# Substitutions in a nanobody against NlpE

How does a binder grip a surface where acidic side chains and exposed backbone lie beside methionines and aromatic rings? Polar groups need partners to replace the water they lose, while nonpolar groups need a matching shape. This is the problem posed by our target, the archaeal copper resistance protein NlpE, or possibly one domain of it.

Here is the target: MMGNSSEGIEGKWMMTDANIINEDGSVNQEASDYYGVSVEGASWMEFSPDGTFQSGDSGGIDTTLGDTTWEVSGDTLTLTSDSESMVYKFGVSGNTLTLETEVYWGNTVQIVLHRV

And here is our starting nanobody: DVQLVESGGGSVQAGGSLRLSCAASGKASSIYSVGWFRQAPGKEREGVAAGRTDTGRFYYADSVKGRFTVSLDNAENTVYLQMNSLKPEDTALYYCAAIRMRLPYVPPRDAFAYWGQGTQVTVSS

Backbone model:
């Protein structure tokens, strides 16, 4: 059941875009192409109420390892699997989820997802 | 877990070439991002090249662009770094590293959880 709870992140989301963005929020297409930032190969994420996280490819096949968890605090989403941890700023607006994080060489990646 | 073992390091004259290998074992088929990093004495470990194994796309630090190339052998769970036109400033301990989460980008260095022991590359002038 997707909780409305205060964050609204629970449920399954399809990635529609992944890009490097400039400081003003516009897409940096040259950097996105160069650094290979794209939804190719990674097309959905699911945030289950029990705290488990899954993701998969365009065919709907779950390619996570089954022990990845998610948690939110404020506008921060943390994904954890074994000794890996990924931290994002997130926002939910209706059926749109936006994740942002910094990557190598000072770039910011933005992932945009739409609720399924 | 995943274990990574680098090999192929050695000594070479400036202008020479070396090919490093990074063999992955354990749950190696579930690696979705890989990177090559290097650390010279007294310096911070720095990224050399990184990419996604699901797309096969790799990018490079400006200092090595055009000289270094990463390739994959997914059937053998091995990542290679071909280093051409080597310079004395390429002297360093080279590491491969991996991430098992599937993401539409390559995360930064501090997110890489699996690291090899390193292989030394020494380039004499």
């Amino acid at each position: 059941m997707m909780g409305n709870s205060s964050e609204g992140i629970e449920g399954k989301w399809m990635m529609t875009d992944a890009n490097i963005i400039n400081e003003d929020g516009s897409v940096n297409q040259e950097a996105s192409d160069y650094y290979g930032v794209s939804v190719e190969g990674a097309s959905w994420m699911e945030f289950s109420p029990d705290g488990t996280f899954q993701s998969g490819d365009s065919g709907g096949i779950d390619t996570t390892l089954g022990d990845t968890t998610w948690e939110v605090s404020g506008d921060t989403l943390t994904l954890t699997s074994d000794s890996e941890s990924m931290v994002y700023k997130f926002g939910v607006s209706g059926n749109t989820l936006t994740l942002e994080t910094e990557v190598y060489w000072g770039n910011t990646v933005q992932i945009v997802l739409h609720r399924v | 877990d995943v274990q990574l073992v680098e090999s192929g390091g050695g000594s070479v004259q400036a202008g020479g070439s070396l090919r490093l290998s990074c063999a992955a074992s354990g749950k190696a088929s579930s690696i979705y991002s890989v990177g090559w990093f290097r650390q010279a004495p007294g310096k911070e470990r720095e990224g050399v090249a990184a990419g996604r194994t699901d797309t096969g796309r790799f990018y490079y630090a400006d200092s090595v662009k055009g000289r270094f190339t990463v390739s994959l052998d997914n059937a053998e769970n091995t990542v290679y770094l071909q280093m051409n036109s080597l310079k004395p400033e390429d002297t360093a301990l080279y590491y491969c590293a991996a991430i098992r989460m599937r993401l539409p980008y390559v995360p930064p260095r501090d997110a890489f959880a699996y690291w090899g022991q390193g292989t030394q590359v020494t380039v004499s002038s």

All structures and binding effects here are model predictions, so experiments might tell a different story. Numbering runs sequentially along each chain and follows no antibody scheme. Each variant is compared with the parent sequence, meaning the best design so far.

## p.Arg100Trp, p.Leu103Phe and p.Pro108Leu

Let's begin in CDR3, the binder's third binding loop. Its Arg100 forms a salt bridge with target Asp82 and a backbone hydrogen bond with Glu84, while its Leu103 and Pro108 rest on target Met86 and Val103, respectively. Together, these substitutions severely hurt predicted binding. No reliable binding arrangement emerges. Added bulk or lost charge could be responsible, but we cannot single out one change.

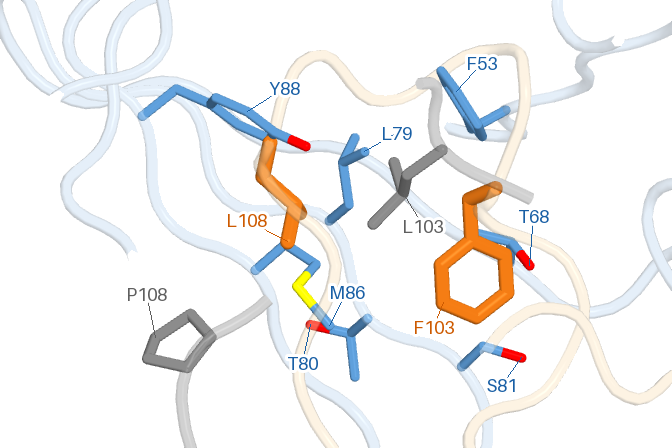
Here p.Leu103Phe and p.Pro108Leu are overlaid on the parent's pose near target Leu79, Met86 and Tyr88, with old side chains gray, new ones orange and target residues blue. The close-ups each come from a single predicted structure, whose polar contacts are dashed; the text goes by what most predictions agree on, which may be fewer bonds.

## p.Pro108Val

Back on the starting sequence, only Pro108 changes, the CDR3 residue lying against target Val103. With p.Pro108Val, the binder is expected to bind far less avidly, and it cannot be placed with confidence. Valine is also nonpolar, so the loop probably depends on the way proline's ring restricts its backbone.

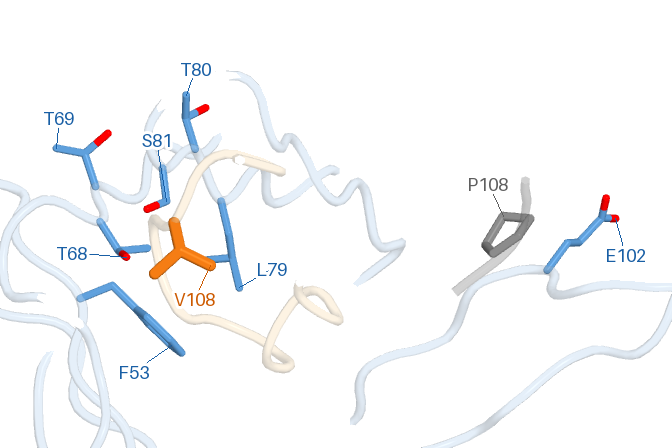
The p.Pro108Val substitution is overlaid on the parent's pose, with target Phe53, Leu79 and Glu102.

## p.Tyr59Arg, p.Tyr105Val and p.Tyr114Ser

In CDR2, Tyr59 meets target Tyr34, Tyr35 and Trp105. In CDR3, Tyr105 hydrogen-bonds to target Tyr88 in a pocket including Val37, Val109 and Ile111, and the binder's Tyr114 touches target Glu84. Adding these substitutions should make binding much weaker. The pose becomes uncertain. Lost aromatic packing is a plausible cause, though we cannot say at which position.

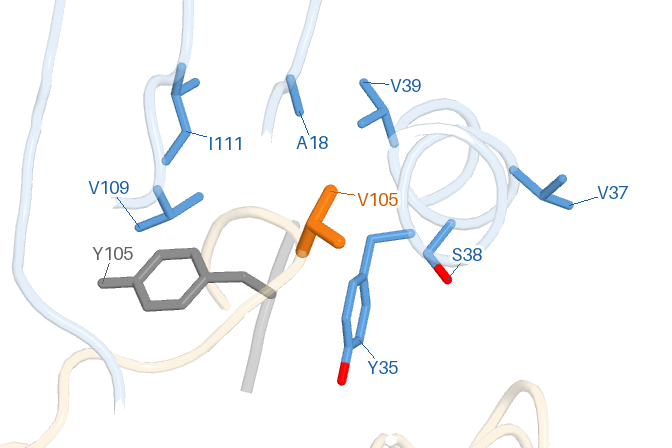
We see p.Tyr105Val with target Val37, Val109 and Ile111.

## p.Met101His, p.Arg102Tyr and p.Phe112Tyr

All three lie in CDR3. Met101 nestles among target Leu79, Thr80, Glu84 and Met86; Arg102 hydrogen-bonds to target Thr63 and the Gly41 backbone; Phe112 touches target Tyr104. If these substitutions are applied, predicted binding goes down sharply. There is no dependable structure to inspect, but the set may sacrifice both nonpolar fit and a useful charge.

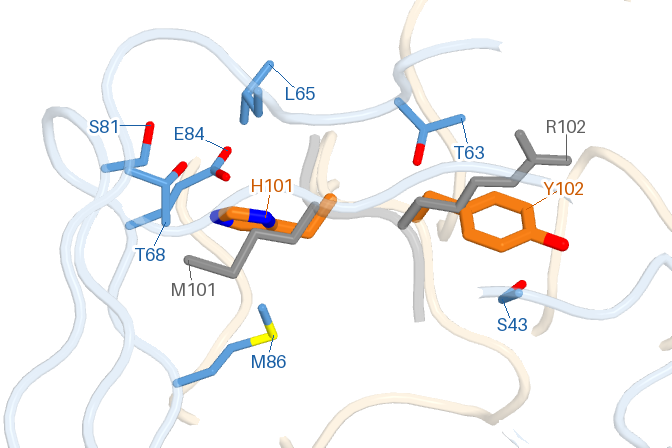
Here are p.Met101His and p.Arg102Tyr with target Thr63, Glu84 and Met86.

## p.Arg52His

Arg52 reaches from CDR2 to hydrogen-bond with the target backbone at Gly36, Ser38 and Glu40. In the p.Arg52His variant, the modelled association is far weaker than in the parent sequence. His52 finds no lasting partner, and packing around target Tyr104 shifts. Histidine is probably too short to reach the carbonyls that arginine's broad tip can span.

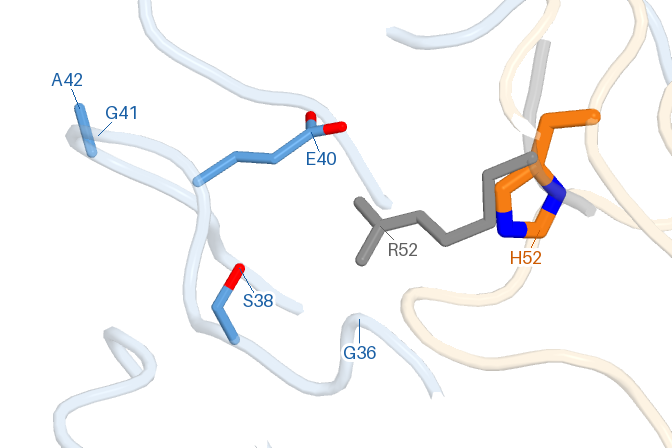
This view shows p.Arg52His with target Gly36, Ser38 and Glu40.

## p.Arg102Leu

Now Arg102 changes alone, the CDR3 partner of target Gly41 and Thr63. The computed outcome of p.Arg102Leu: it greatly destabilizes the complex. Leucine still touches Thr63, but the hydrogen bonds disappear, and binder Pro104 and Ala111 lose target Met15 and Met86, respectively. This position seems to need a polar, positively charged side chain.

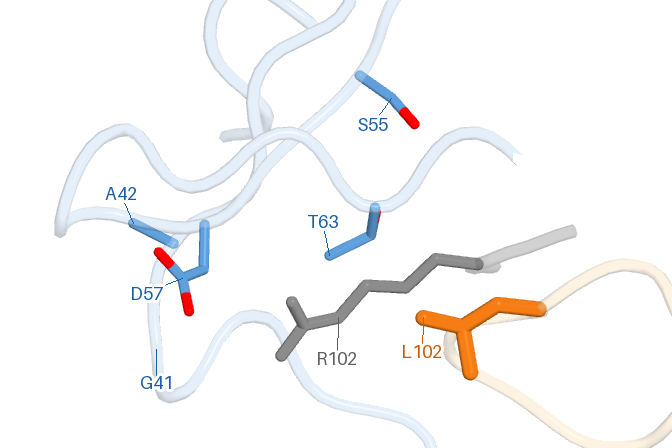
We see p.Arg102Leu with target Gly41, Asp57 and Thr63.

## p.Tyr32Asn, p.Ala113Ser and p.Tyr114Lys

Let's talk about CDR1, where Tyr32 hydrogen-bonds to the backbone of target Thr63, and the end of CDR3, where Ala113 and Tyr114 lean on target Glu84. These substitutions badly hurt predicted binding. Ser113 gains a hydrogen bond to target Glu84, but Lys114 only grazes it, Asn32 disengages, and binder Met101 loses some packing. The new bond apparently cannot repay those losses.

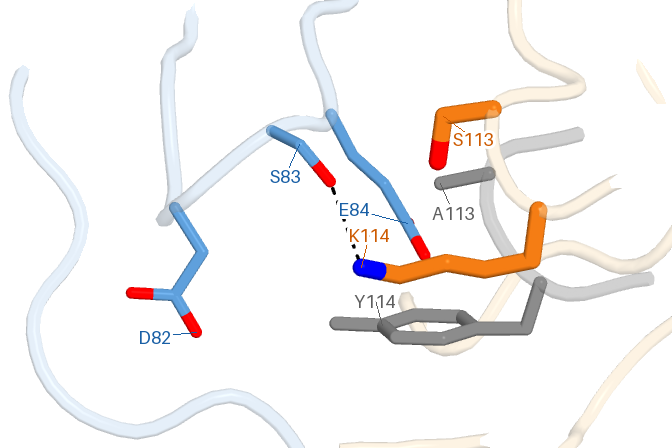
Here are p.Ala113Ser and p.Tyr114Lys with target Asp82, Ser83 and Glu84.

## p.Arg100Lys

Recall that Arg100 in CDR3 pairs with target Asp82 and bonds through its backbone to Glu84. With p.Arg100Lys, the prediction is that the binder binds less avidly. The backbone bond survives, but the salt bridge goes, as does binder Met101's packing against target Glu84. Charge alone seems insufficient here, and arginine's reach and shape probably matter.

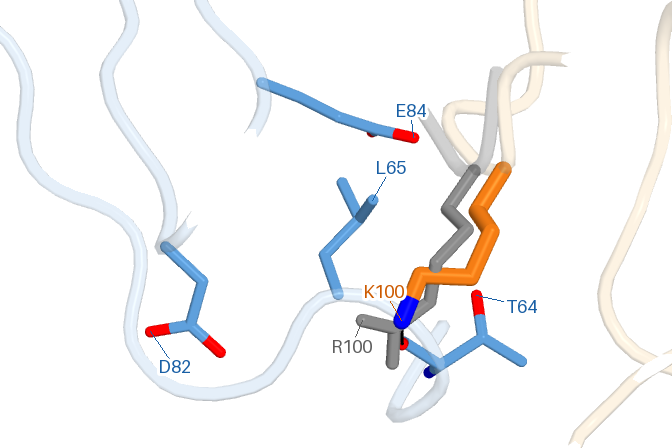
This view shows p.Arg100Lys with target Leu65, Asp82 and Glu84.

## p.Ile99Gln, p.Pro104Asn and p.Pro108Ser

Within CDR3, Ile99 touches target Glu84, and Pro108 touches target Val103. Pro104 sits against target Met15, Ala18 and Ile111, bonding backbone to backbone with Ser38. Adding these substitutions should make binding far weaker, and no trustworthy pose is found. Polar, more flexible replacements may both loosen the loop and suit its nonpolar surroundings poorly.

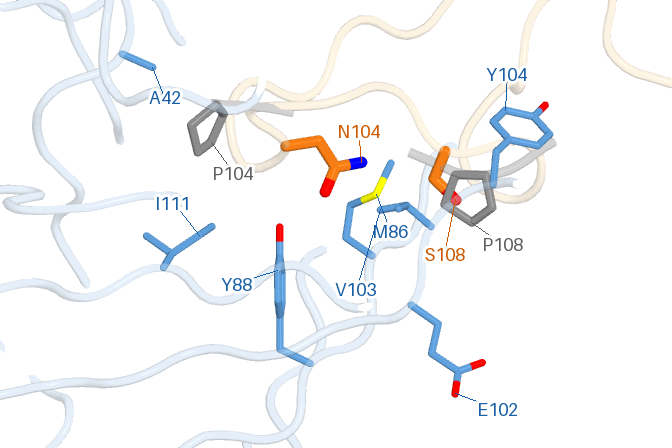
Here p.Pro104Asn and p.Pro108Ser are overlaid on the parent's pose, with target Met86, Val103 and Ile111.

## p.Tyr32His, p.Pro104Val and p.Pro107Val

We revisit binder Tyr32, bonded to target Thr63, and binder Pro104, beside target Met15, Ala18 and Ile111. Pro107, also in CDR3, rests on target Met86. If all three change, predicted binding goes down.

His32 has no stable partner, Val104 moves against target Tyr88, and Val107 merely brushes target Val103 and Tyr104. Binder Val106 gains packing, but binder Tyr105 loses its hold on target Tyr88 and Val109. The loop appears to settle into a less favorable shape.

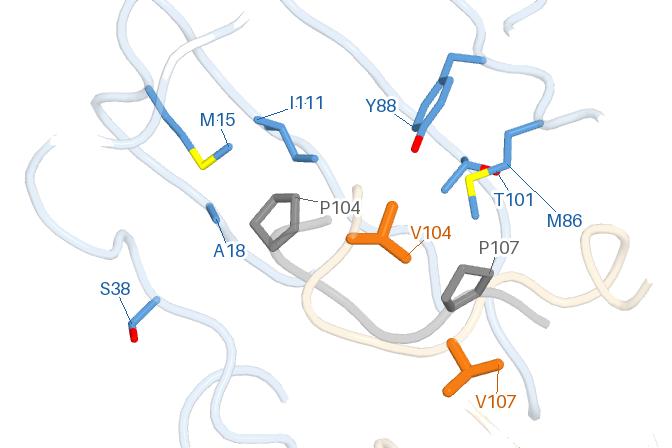
We see p.Pro104Val and p.Pro107Val with target Met15, Met86 and Tyr88.

## p.Tyr114Trp

Tyr114 closes CDR3 and lies against target Glu84. In the p.Tyr114Trp variant, computed binding is weaker than in the parent sequence. Tryptophan touches target Ser83 and hydrogen-bonds to Glu84, so the contacts offer no clear explanation.

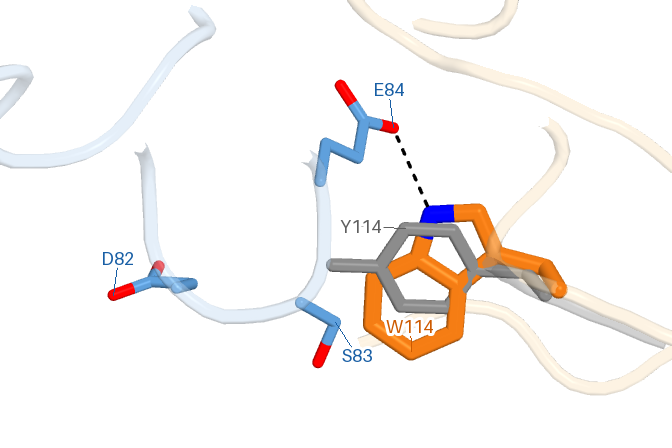
Here is p.Tyr114Trp with target Asp82, Ser83 and Glu84.

## p.Tyr105His

Our parent sequence is still the starting design. Its CDR3 Tyr105 occupies the target pocket formed by Val37, Tyr88, Thr101, Val103, Val109 and Ile111, with a hydrogen bond to Tyr88. The predicted outcome of p.Tyr105His: it stabilizes the complex, and we carry it forward.

Histidine keeps that hydrogen bond and still meets target Tyr88, Val109 and Ile111. Elsewhere, binder Tyr32, Pro104 and Tyr114 gain contacts with target Thr64, Met45 and Ser83, respectively. A smaller ring that retains the polar link may let the rest of the binder seat better.

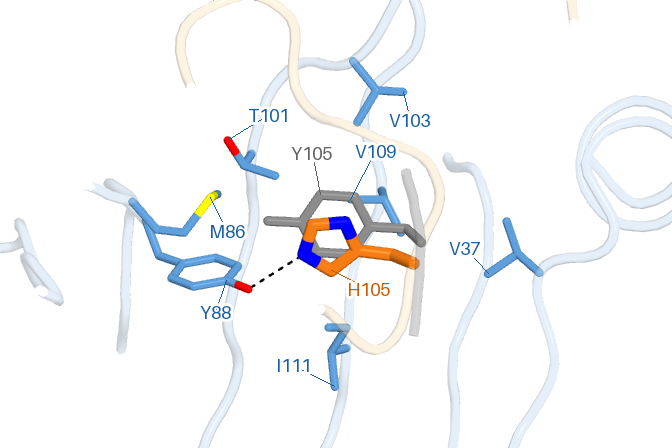
This view shows p.Tyr105His with target Tyr88, Val109 and Ile111.

## p.Thr55Gly, p.Ile99Phe and p.Arg109Phe

Let's turn to Thr55 in CDR2, which now has no persistent target contact. In CDR3, Ile99 skims target Glu84, and Arg109 lies against target Tyr104. Together, these substitutions help predicted binding, and all three join the parent sequence.

Gly55 remains unengaged, Phe99 settles onto target Glu84, and Phe109 meets both target Tyr104 and Trp105. Binder Val106 also gains contact with target Tyr104, while framework Phe37 loses it. Better aromatic packing is an appealing explanation, but no variant separates the three contributions.

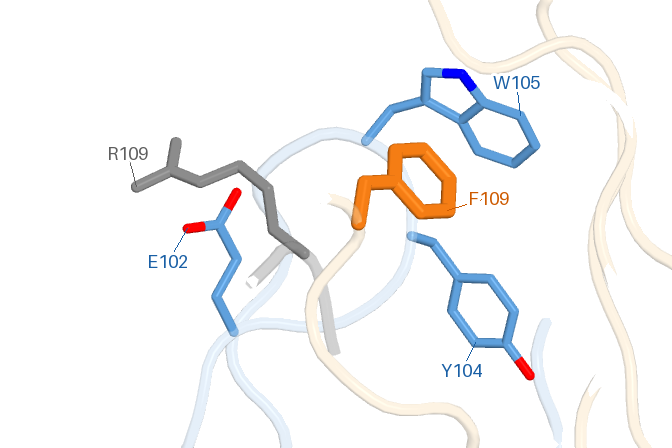
We see p.Arg109Phe with target Glu102, Tyr104 and Trp105.

## p.Ser33Asn

Ser33 in CDR1 has no regular partner on the target. With p.Ser33Asn, the binder is expected to bind much as before, so serine stays. Asparagine only brushes target Tyr104, and binder Met101 picks up target Ser81. These additions are presumably too marginal to matter.

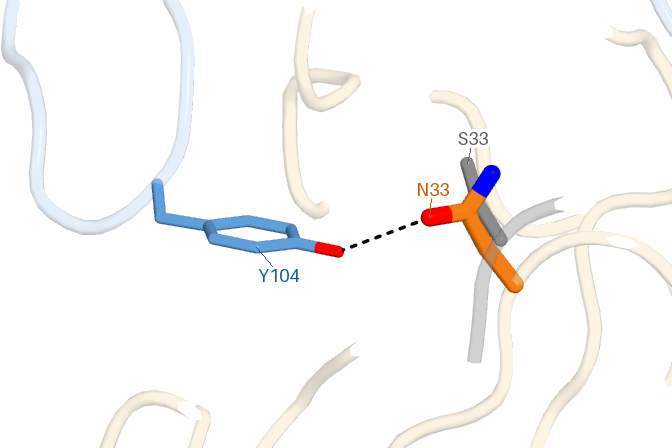
Here is p.Ser33Asn with target Tyr104.

## p.Arg102Lys

In the current parent sequence, CDR3 Arg102 rests against target Thr63. Adding p.Arg102Lys should make little difference to binding, and arginine is retained. Lysine lies against target Asp62 instead. Set beside leucine's result in an earlier parent, this suggests that either long, positive side chain suits this acidic neighborhood.

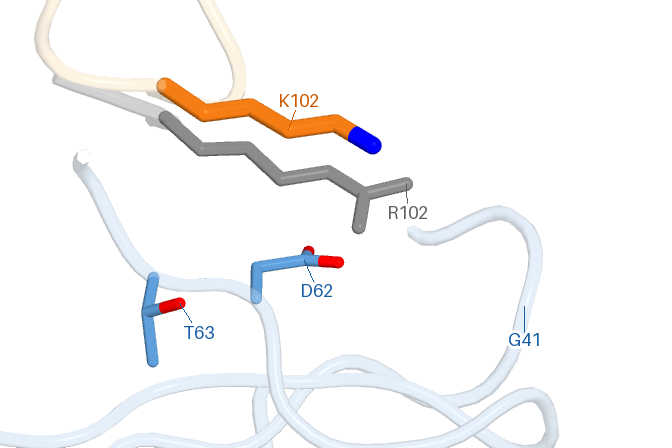
This view shows p.Arg102Lys with target Gly41, Asp62 and Thr63.

## p.Tyr59Phe

Tyr59 in CDR2 now sits among target Tyr34, Tyr35, Tyr104 and Trp105, and hydrogen-bonds to the Tyr35 backbone. If p.Tyr59Phe removes its hydroxyl, predicted binding goes up substantially. This variant becomes the parent sequence.

Phenylalanine keeps the same aromatic neighbors. Binder Arg52 and Tyr60 recover hydrogen bonds to target Gly36 and Tyr34, respectively, and binder Arg57 gains one to target Asp33, although framework Gly47 loses one to target Trp105. Perhaps burying the hydroxyl costs more than its hydrogen bond returns, or its removal lets the loop sit more comfortably.

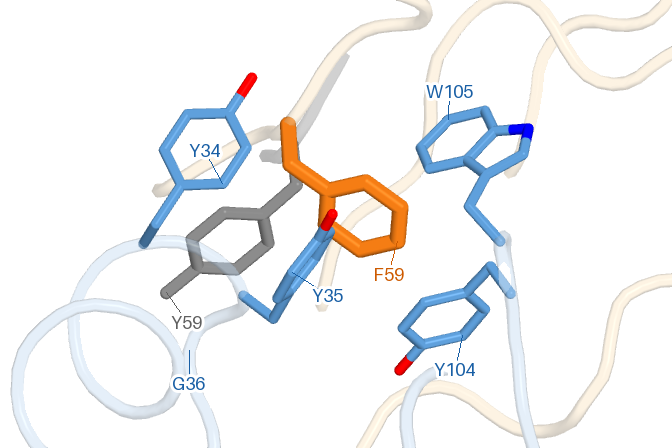
We see p.Tyr59Phe with target Tyr34, Tyr35, Tyr104 and Trp105.

## p.Arg57Gly

Arg57 in CDR2 makes that new hydrogen bond to the backbone of target Asp33. In the p.Arg57Gly variant, modelled binding is about as strong as in the parent sequence, which we keep. Glycine makes no lasting contact, and binder Arg100 slips off target Leu65. The Asp33 bond therefore seems to contribute little.

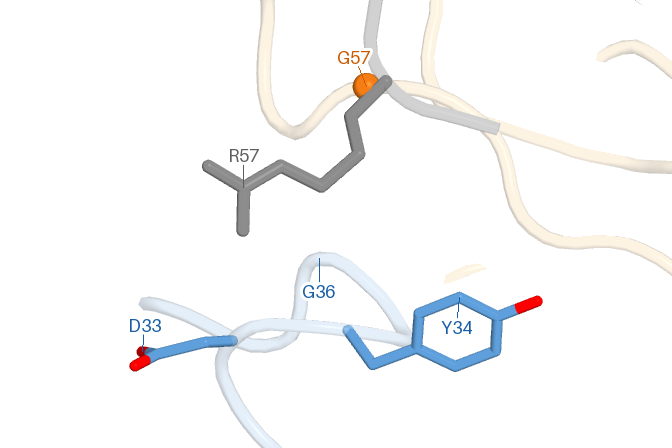
Here is p.Arg57Gly with target Asp33, Tyr34 and Gly36.

## p.Phe99Asn, p.Arg100Leu and p.Leu103Gly

In CDR3, Phe99 covers target Glu84, and Leu103 touches target Met86. Arg100 forms its salt bridge with target Asp82 and also engages Thr64, Leu65 and Glu84. The computed outcome of these substitutions: they strongly destabilize the complex, and none is kept. No convincing pose remains. Losing the salt bridge and neighboring packing together may unseat the loop.

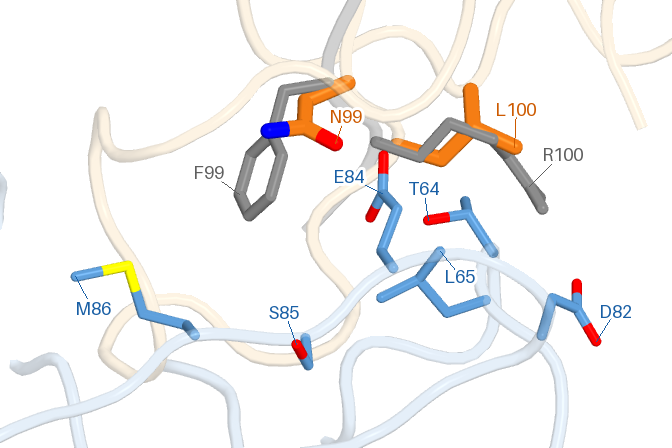
Here p.Arg100Leu and p.Phe99Asn are overlaid on the parent's pose, with target Leu65, Asp82 and Glu84.

## The resulting design

The best design carries p.Thr55Gly, p.Tyr59Phe, p.Ile99Phe, p.Tyr105His and p.Arg109Phe. It is predicted to bind far better than the starting nanobody, and its interface is modelled with confidence.

Here is its sequence: DVQLVESGGGSVQAGGSLRLSCAASGKASSIYSVGWFRQAPGKEREGVAAGRTDGGRFFYADSVKGRFTVSLDNAENTVYLQMNSLKPEDTALYYCAAFRMRLPHVPPFDAFAYWGQGTQVTVSS

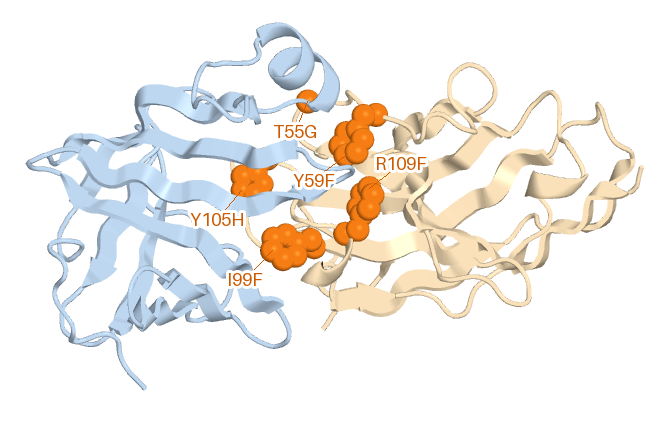
The whole final complex shows the target in pale blue, the binder in pale orange and side chains that differ from the start as orange spheres.

So what does this target want? Against its aromatic cluster of Tyr34, Tyr35, Tyr104 and Trp105, the predictions favor phenylalanine at binder position 59. Phenylalanines at 99 and 109 also fit, though their support comes only from a combined change. In the pocket around target Tyr88, histidine is favored over tyrosine at binder position 105.

For the polar surface, the predictions favor arginine at binder position 52 to reach the target backbone, arginine at 100 to pair with target Asp82, and either arginine or lysine at 102. Binder Met101 and Leu103 supply nonpolar packing, although neither is varied alone. Positions 33 and 57 tolerate the substitutions tried.

Finally, the predictions argue against shortening binder Arg52, making position 102 nonpolar, or enlarging Tyr114 to tryptophan. They also favor keeping the CDR3 prolines, most clearly Pro108, which probably hold the loop in the shape this surface needs.